# Fitting a nanobody to an ASCH domain-containing protein

This site on an ASCH domain-containing protein mixes aromatic and aliphatic side chains with glutamates and exposed loop backbone. A binder must cover the greasy patches while giving the polar groups partners to replace the water it displaces. All structures and outcomes here are computational predictions, not experimental measurements.

Target sequence: MTDHQSLPRAEFGFPGPLRDRLVAAVLSGAKTTTTSLAVGYRVAGEPLPQVGGRSVLVDSAERPLAVLETVEVRVLPLGHVELAHAVDEGEGHATLAAWRADHEAFWHSPELRASLGDPEFTVDDGTEVVTERFRVERRL

Starting nanobody (VHH), 116 residues: EVQLVESGGGLVQAGGSLRLSCAASGSIRRLSFLGWYRQAPGKQRVVVASIIGYSSANYSNSVKGRFTISRDNAKNTVYLQMNSLKPEDTAVYYCWLIRSRYDRYWGQGTQVTVSS

Here is the predicted structure of the unmutated complex.
Amino acid sequence: MTDHQSLPRAEFGFPGPLRDRLVAAVLSGAKTTTTSLAVGYRVAGEPLPQVGGRSVLVDSAERPLAVLETVEVRVLPLGHVELAHAVDEGEGHATLAAWRADHEAFWHSPELRASLGDPEFTVDDGTEVVTERFRVERRL
Amino acid sequence: EVQLVESGGGLVQAGGSLRLSCAASGSIRRLSFLGWYRQAPGKQRVVVASIIGYSSANYSNSVKGRFTISRDNAKNTVYLQMNSLKPEDTAVYYCWLIRSRYDRYWGQGTQVTVSS
Repeated sequence: MTDHQSLPRAEFGFPGPLRDRLVAAVLSGAKTTTTSLAVGYRVAGEPLPQVGGRSVLVDSAERPLAVLETVEVRVLPLGHVELAHAVDEGEGHATLAAWRADHEAFWHSPELRASLGDPEFTVDDGTEVVTERFRVERRL
Repeated sequence: EVQLVESGGGLVQAGGSLRLSCAASGSIRRLSFLGWYRQAPGKQRVVVASIIGYSSANYSNSVKGRFTISRDNAKNTVYLQMNSLKPEDTAVYYCWLIRSRYDRYWGQGTQVTVSS
């Protein structure tokens, strides 16, 4: 019996080369974290992710590959994000500055600002982010 | 490979209505950043409507009260209901969807032409 069929999908990108690369990073252990803006949850009225939450990693053919489990969730100031977390996002950032620059480019995009209702939205060291750590609970 | 496809544009007289649709090839999640740009001839693109989740819609002043953005997650589709159309609304309308830093997608656009 497979209870993973009732779990939400962990979809990294739309099907294609980006998903294939991110899926490979998750399965290899190179990617075990993510970071998002806390304000996105508040504006949307959505609950934060929960420790113990599980999801199914799928490939570009929508085949289930693994069950992922959230093992840590933190809400913390952006300036307190540690290098280990940034490295564990699996994108090859060797410094917090490089990690920060990539995230800021996204967070300050016109689309993100418009969605937040703030055309001048900016982040600083005090801006709250949500960090998640997850693991491959089992392969399927 | 097309990831967002707009439809529903066309020619309409001033005061009329159109409903634009934007079909996504992947799931749209509750925590997604969705919206519509428009680009009039010779002008820069401007955001006209955006929504995060189901409840946090924002509109430009030029369309507020006339346009409504909405979503249907079961159909992976975003909508723009455009009422009381004016010639100034003539533009190509593009949808966009953002689920994360990696998941940023834009459509090819659909033409809306409002005649006086």

Residues are numbered sequentially along each chain, not by an antibody scheme. Every substitution is in the binder, and each mutant is made from and compared with the best design so far.

## CDR3 and the target loop around F14

What does R99Y do? Binder R99 forms a salt bridge with target E11, hydrogen bonds to the backbone of target G13 and rests against target F14, though it also lies near the like charge of target R19. The mutant ranks far worse, and no reliable complex emerges. Tyrosine may fit poorly where a flexible, charged chain lay along this loop.

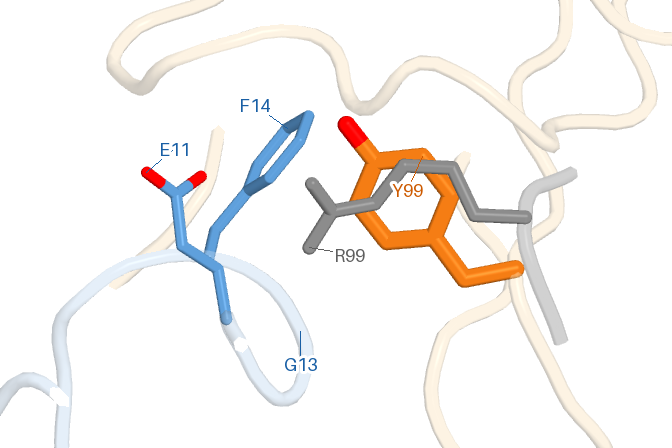
R99Y beside target E11, G13 and F14, with the old side chain gray, the new one orange and target residues blue. Dashes in these pictures mark polar contacts in a single prediction; a bond that most other predictions lack is treated as absent in the text.

How do L34N, Y102V, R104A and Y105R fare together? Binder L34 grazes target S115, Y102 contacts target L18 and L22 and hydrogen bonds to E91, R104 lies against target F106, and Y105 holds target F14 through packing and a backbone hydrogen bond. The calculation strongly disfavors the set and cannot place the binder with confidence. Several large side chains are lost at once, so no single substitution can be blamed.

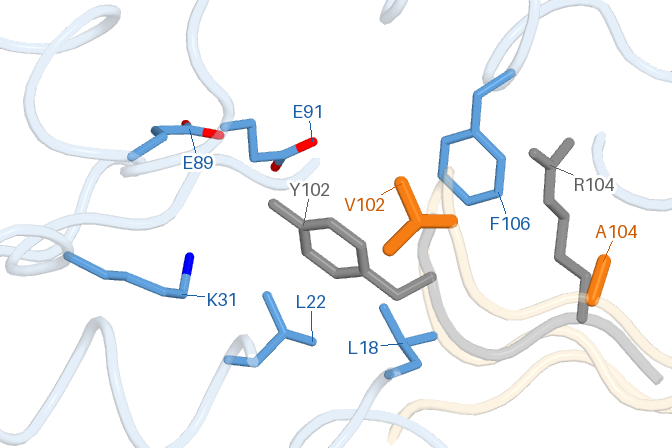
Y102V and R104A near target L18, L22, E91 and F106.

What follows from G26N, I52L, D103L and Y105Q? Binder G26 brushes target F14, I52 covers target G40, V43 and A44, D103 hydrogen bonds to the target backbone at G13 and F14, and Y105 also grips that F14. Predicted binding diminishes greatly, leaving the pose uncertain. Disturbing several neighbors of target F14 is a plausible cause, although none is tested separately here.

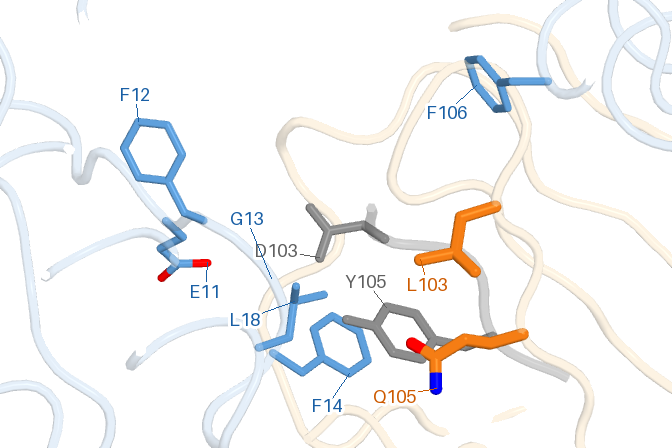
D103L and Y105Q near target G13, F14 and L18, with the mutant overlaid on the earlier pose.

What happens with Y102S? The binder's tyrosine sits against target L18 and L22 and hydrogen bonds to target E91. This mutant ranks better and becomes the best design so far. Serine only skims those residues, and binder Y37 loses its hold on target E111. The contacts do not explain the gain, though a smaller residue might let CDR3 settle more easily.

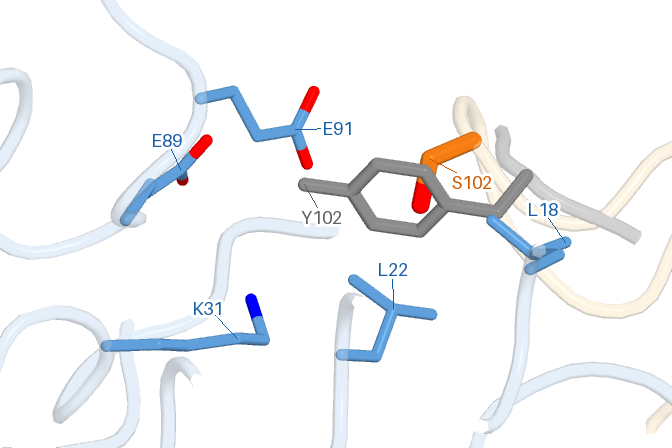
Y102S beside target L18, L22 and E91.

How does the same exchange play out as Y105S? Binder Y105 lies against target F14 and hydrogen bonds to its backbone. The substitution is expected to reduce affinity sharply. Serine still touches the phenylalanine, but the hydrogen bond is gone, suggesting that tyrosine's reach and broad ring both matter here.

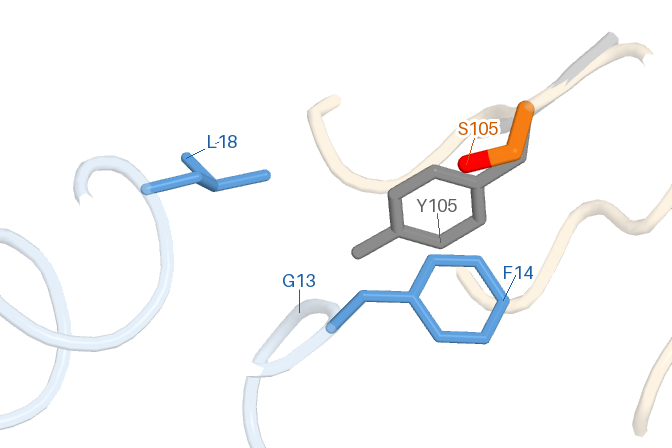
Y105S beside target G13, F14 and L18.

## CDR2 beside target A44

What is the effect of G53L? Binder G53 makes only glancing contact with target A44. The mutant ranks much worse, with no trustworthy binding geometry. There may be no room for leucine, or the loop may need a backbone shape that glycine adopts more readily.

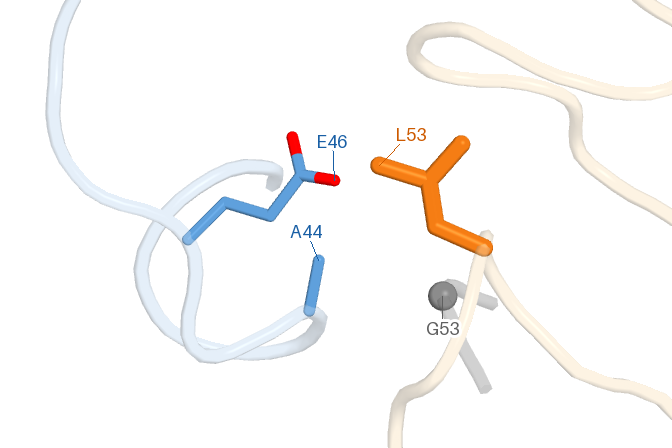
G53L near target A44 and E46.

## CDR3 between target F14 and F106

What comes of R101H? In the best design so far, binder R101 forms salt bridges with target E89, E91 and D102, hydrogen bonds to H103 and leans on D102, H103 and F106. The ranking is essentially unchanged, and the substitution is not kept. Histidine hydrogen bonds to target E91 and still meets H103 and F106, so the salt bridges appear dispensable.

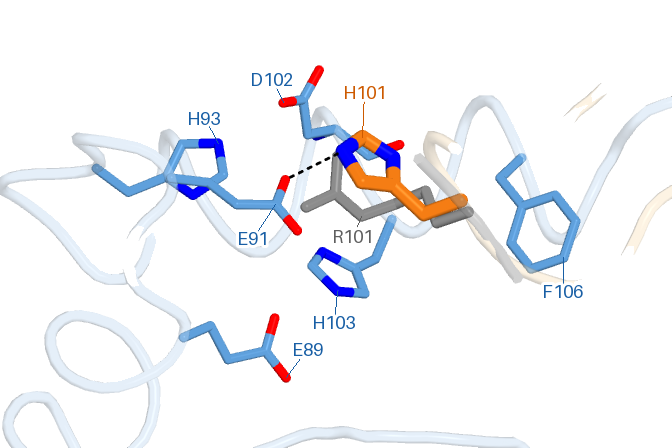
R101H among target E89, E91, D102, H103 and F106.

How does Y105N compare? It replaces the binder tyrosine that both covers target F14 and bonds to its backbone. The calculation heavily disfavors it and finds no convincing pose. Asparagine can form hydrogen bonds but, like serine, is short and lacks a ring, so polarity alone seems insufficient.

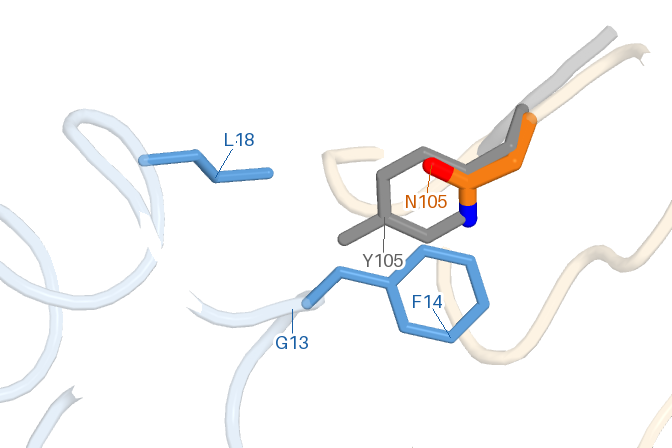
Y105N beside target G13, F14 and L18.

What about R29S, L97D, R101K and S102Y? Binder R29 lightly touches target E11, L97 rests on target F14, R101 pairs with the target's acidic cluster, and S102 skims target L18, L22 and E91. The combination is predicted to be very harmful, and its placement is unresolved. Putting aspartate against a phenylalanine could be costly, as could undoing Y102S, but the effects cannot be separated.

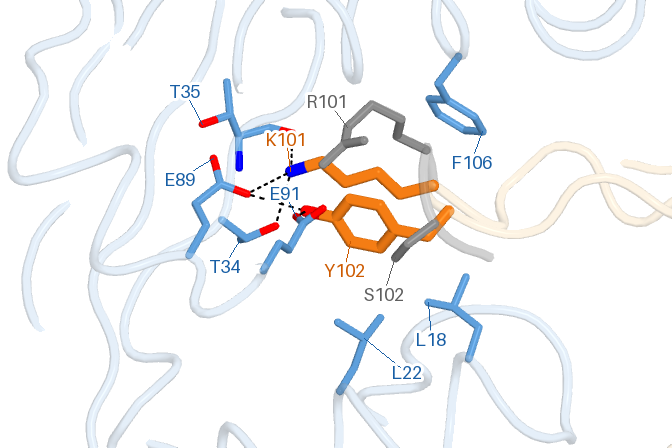
R101K and S102Y near target L18, L22, E89, E91 and F106.

Where do R29S, R99S, R101I and Y105H lead? Binder R29 and R99 meet target E11, R99 and Y105 flank target F14, and R101 reaches target E89, E91 and D102. The mutant ranks far worse and yields no dependable complex. Positions 99 and 105 have each proved sensitive alone, which makes them suspects without clearing the others.

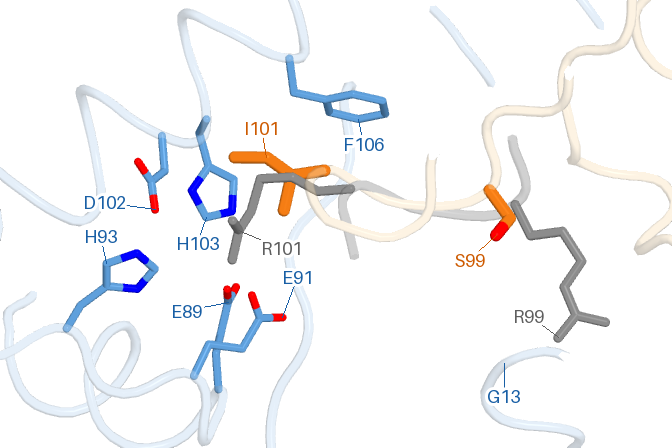
R101I and R99S near target G13, E91, H103 and F106, with the mutant overlaid on the earlier pose.

## The target helices and neighboring loops

What do G26L, R30N, L34Q and I98Q do as a group? Binder G26 grazes target F14 and P15, R30 forms a salt bridge with target E46, L34 brushes target S115, and I98 nestles against target F106, E111 and L112. Expected affinity falls steeply, and the pose is doubtful. Glutamine at 98 may suit that largely greasy patch poorly, though any of the substitutions could contribute.

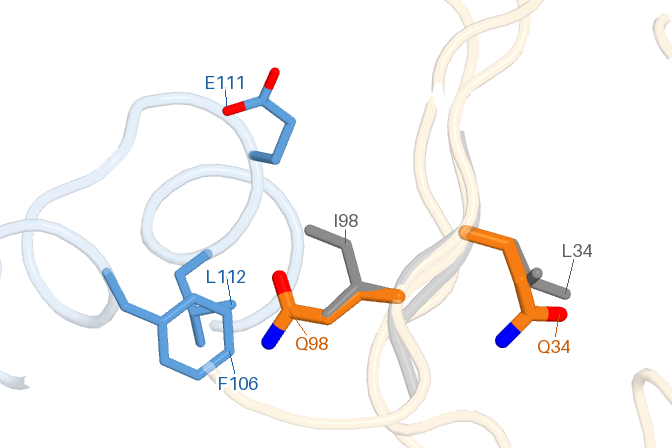
I98Q and L34Q with target F106, E111 and L112, with the mutant overlaid on the earlier pose.

And F33A, S50Q, I52L and R99Y together? Binder F33 covers target L112 and S115, S50 hydrogen bonds to the backbone of target A114, I52 spans target G40, V43 and A44, and R99 engages target E11, G13 and F14. This set is strongly disfavored, with no credible docked arrangement. R99Y alone did similar predicted damage, so little can be learned about its companions.

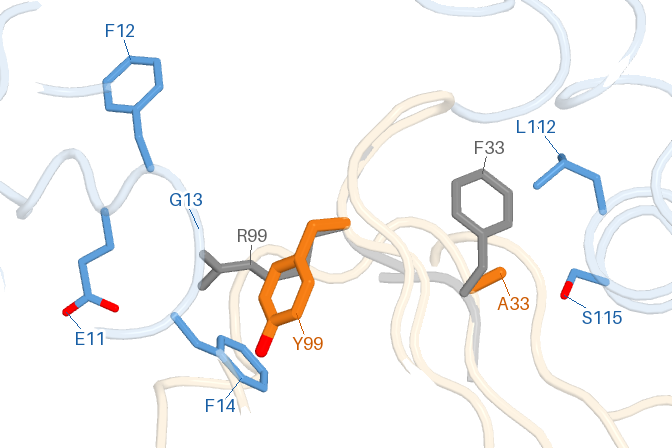
R99Y and F33A near target E11, F14, L112 and S115, with the mutant overlaid on the earlier pose.

What does R101P bring? It removes the binder arginine that bridges to target E89, E91 and D102 and touches H103 and F106. The substitution is predicted to boost binding greatly, making this the best design so far. Proline sits against target D102, H103 and F106. Elsewhere, binder L4 gains contact with target F14, S50 with target S115, and D103 with target L18. Binder I52 leaves target G40, while R99 loses its salt bridge to target E11 and its hydrogen bond to G13. Proline may fix CDR3 in a useful shape while fitting compactly against the helix, outweighing the lost charge pairs.

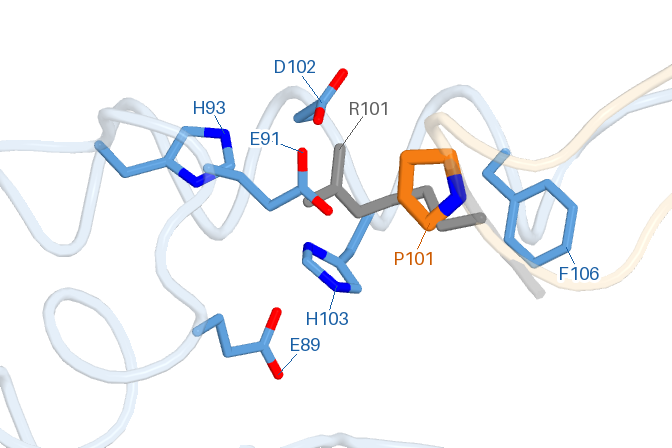
R101P among target E91, D102, H103 and F106.

How is F33Y received? Binder F33 lies across target L112 and S115. The mutant ranks about the same and is not adopted. Tyrosine keeps those contacts, so the ring probably does the work and the hydroxyl adds little.

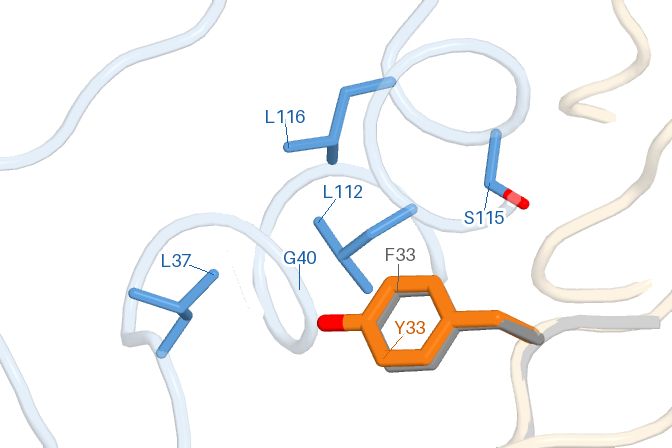
F33Y beside target L112, S115 and L116.

What happens with P101F? Binder P101 is seated against target D102, H103 and F106. The exchange is expected to reduce affinity markedly. Phenylalanine finds no consistent partner and the pose moves, separating binder L4 from target F14, S50 from target S115, and S56 from target V43. Since arginine and histidine were accommodated, size alone is an unlikely explanation. A large, rigid, nonpolar ring may fit badly here, and proline's backbone restraint is lost too.

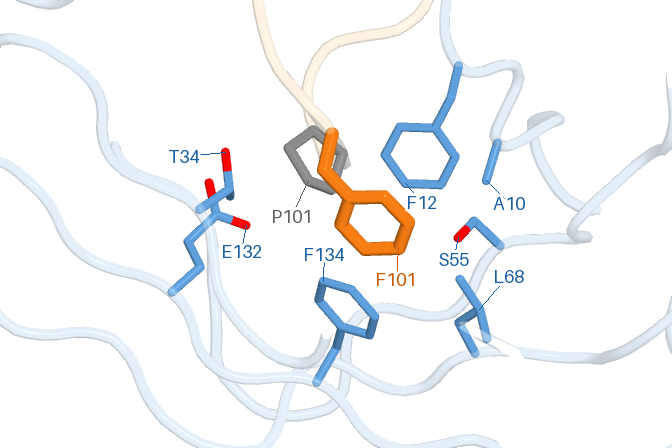
P101F with target F12, T34, L68 and F134, with the old binder overlaid on the new pose.

What about I98F? Binder I98 contacts target F106, E111 and L112. The substitution is predicted to be harmless but no real help, so isoleucine stays. Phenylalanine meets the same residues, while binder I52 gains contact with target L116, R99 with target F14, and D103 with the backbone of target G13. The patch seems to accept either hydrophobic shape.

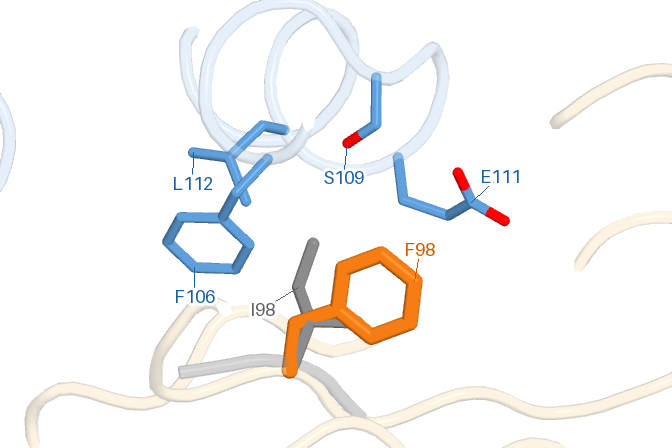
I98F beside target F106, E111 and L112.

What results from R30N, F33Y, I52L and A57T? Binder R30 now only brushes target E11, F33 covers target L112 and S115, I52 meets target V43, A44 and S115, and A57 has no lasting target contact. The mutant ranks better, and all four substitutions are kept. Binder N30 hydrogen bonds to target E46, Y33 retains the ring's contacts, L52 stays against target V43 and A44, and T57 remains unengaged. The new hydrogen bond may help, but no substitution can be credited individually, and F33Y alone was neutral. R30N and I52L also appeared in strongly disfavored mutants, which shows how a group can obscure its members.

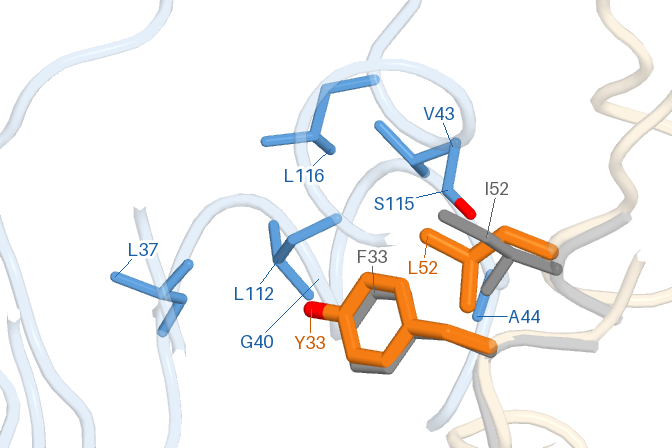
I52L and F33Y near target V43, A44, L112 and S115.

## What this target wants from a binder

The best design overall carries R30N, F33Y, I52L, A57T, R101P and Y102S. It ranks far better than the start, and its interface is predicted with confidence.

Final sequence: EVQLVESGGGLVQAGGSLRLSCAASGSIRNLSYLGWYRQAPGKQRVVVASILGYSSTNYSNSVKGRFTISRDNAKNTVYLQMNSLKPEDTAVYYCWLIRSPSDRYWGQGTQVTVSS

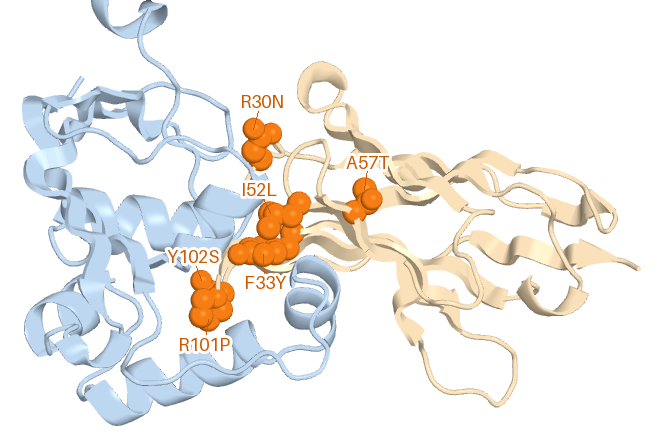
The whole final complex, with the target pale blue, the binder pale orange and side chains that differ from the start as orange spheres.

The predictions favor enclosing target F14, here with binder Q3, L4, A24, L97 and Y105. Tyrosine at 105 supplies both a ring and a hydrogen bond to the target backbone. Near target H103 and F106, they favor proline at binder 101 over arginine's salt bridges, followed by a small serine at 102, which hydrogen bonds to target E91 in the final model.

Along the target surface from F106 to S115, the calculations accept isoleucine or phenylalanine at binder 98 and either phenylalanine or tyrosine at 33. Binder S50 and N58 supply hydrogen bonds to the target backbone there, and W96 and W106 meet target E111, although none of these was tested alone. The favored design also has an aliphatic residue at 52 against target V43 and A44, and a polar one at 30 facing target E46.

The predictions argue against short polar residues at binder 105, leucine in place of G53, phenylalanine at 101 and tyrosine at 99, even though R99 has no steady contact in the final model. Overall, they favor close packing and a well-shaped CDR3 over pairing every target acid with a positive charge.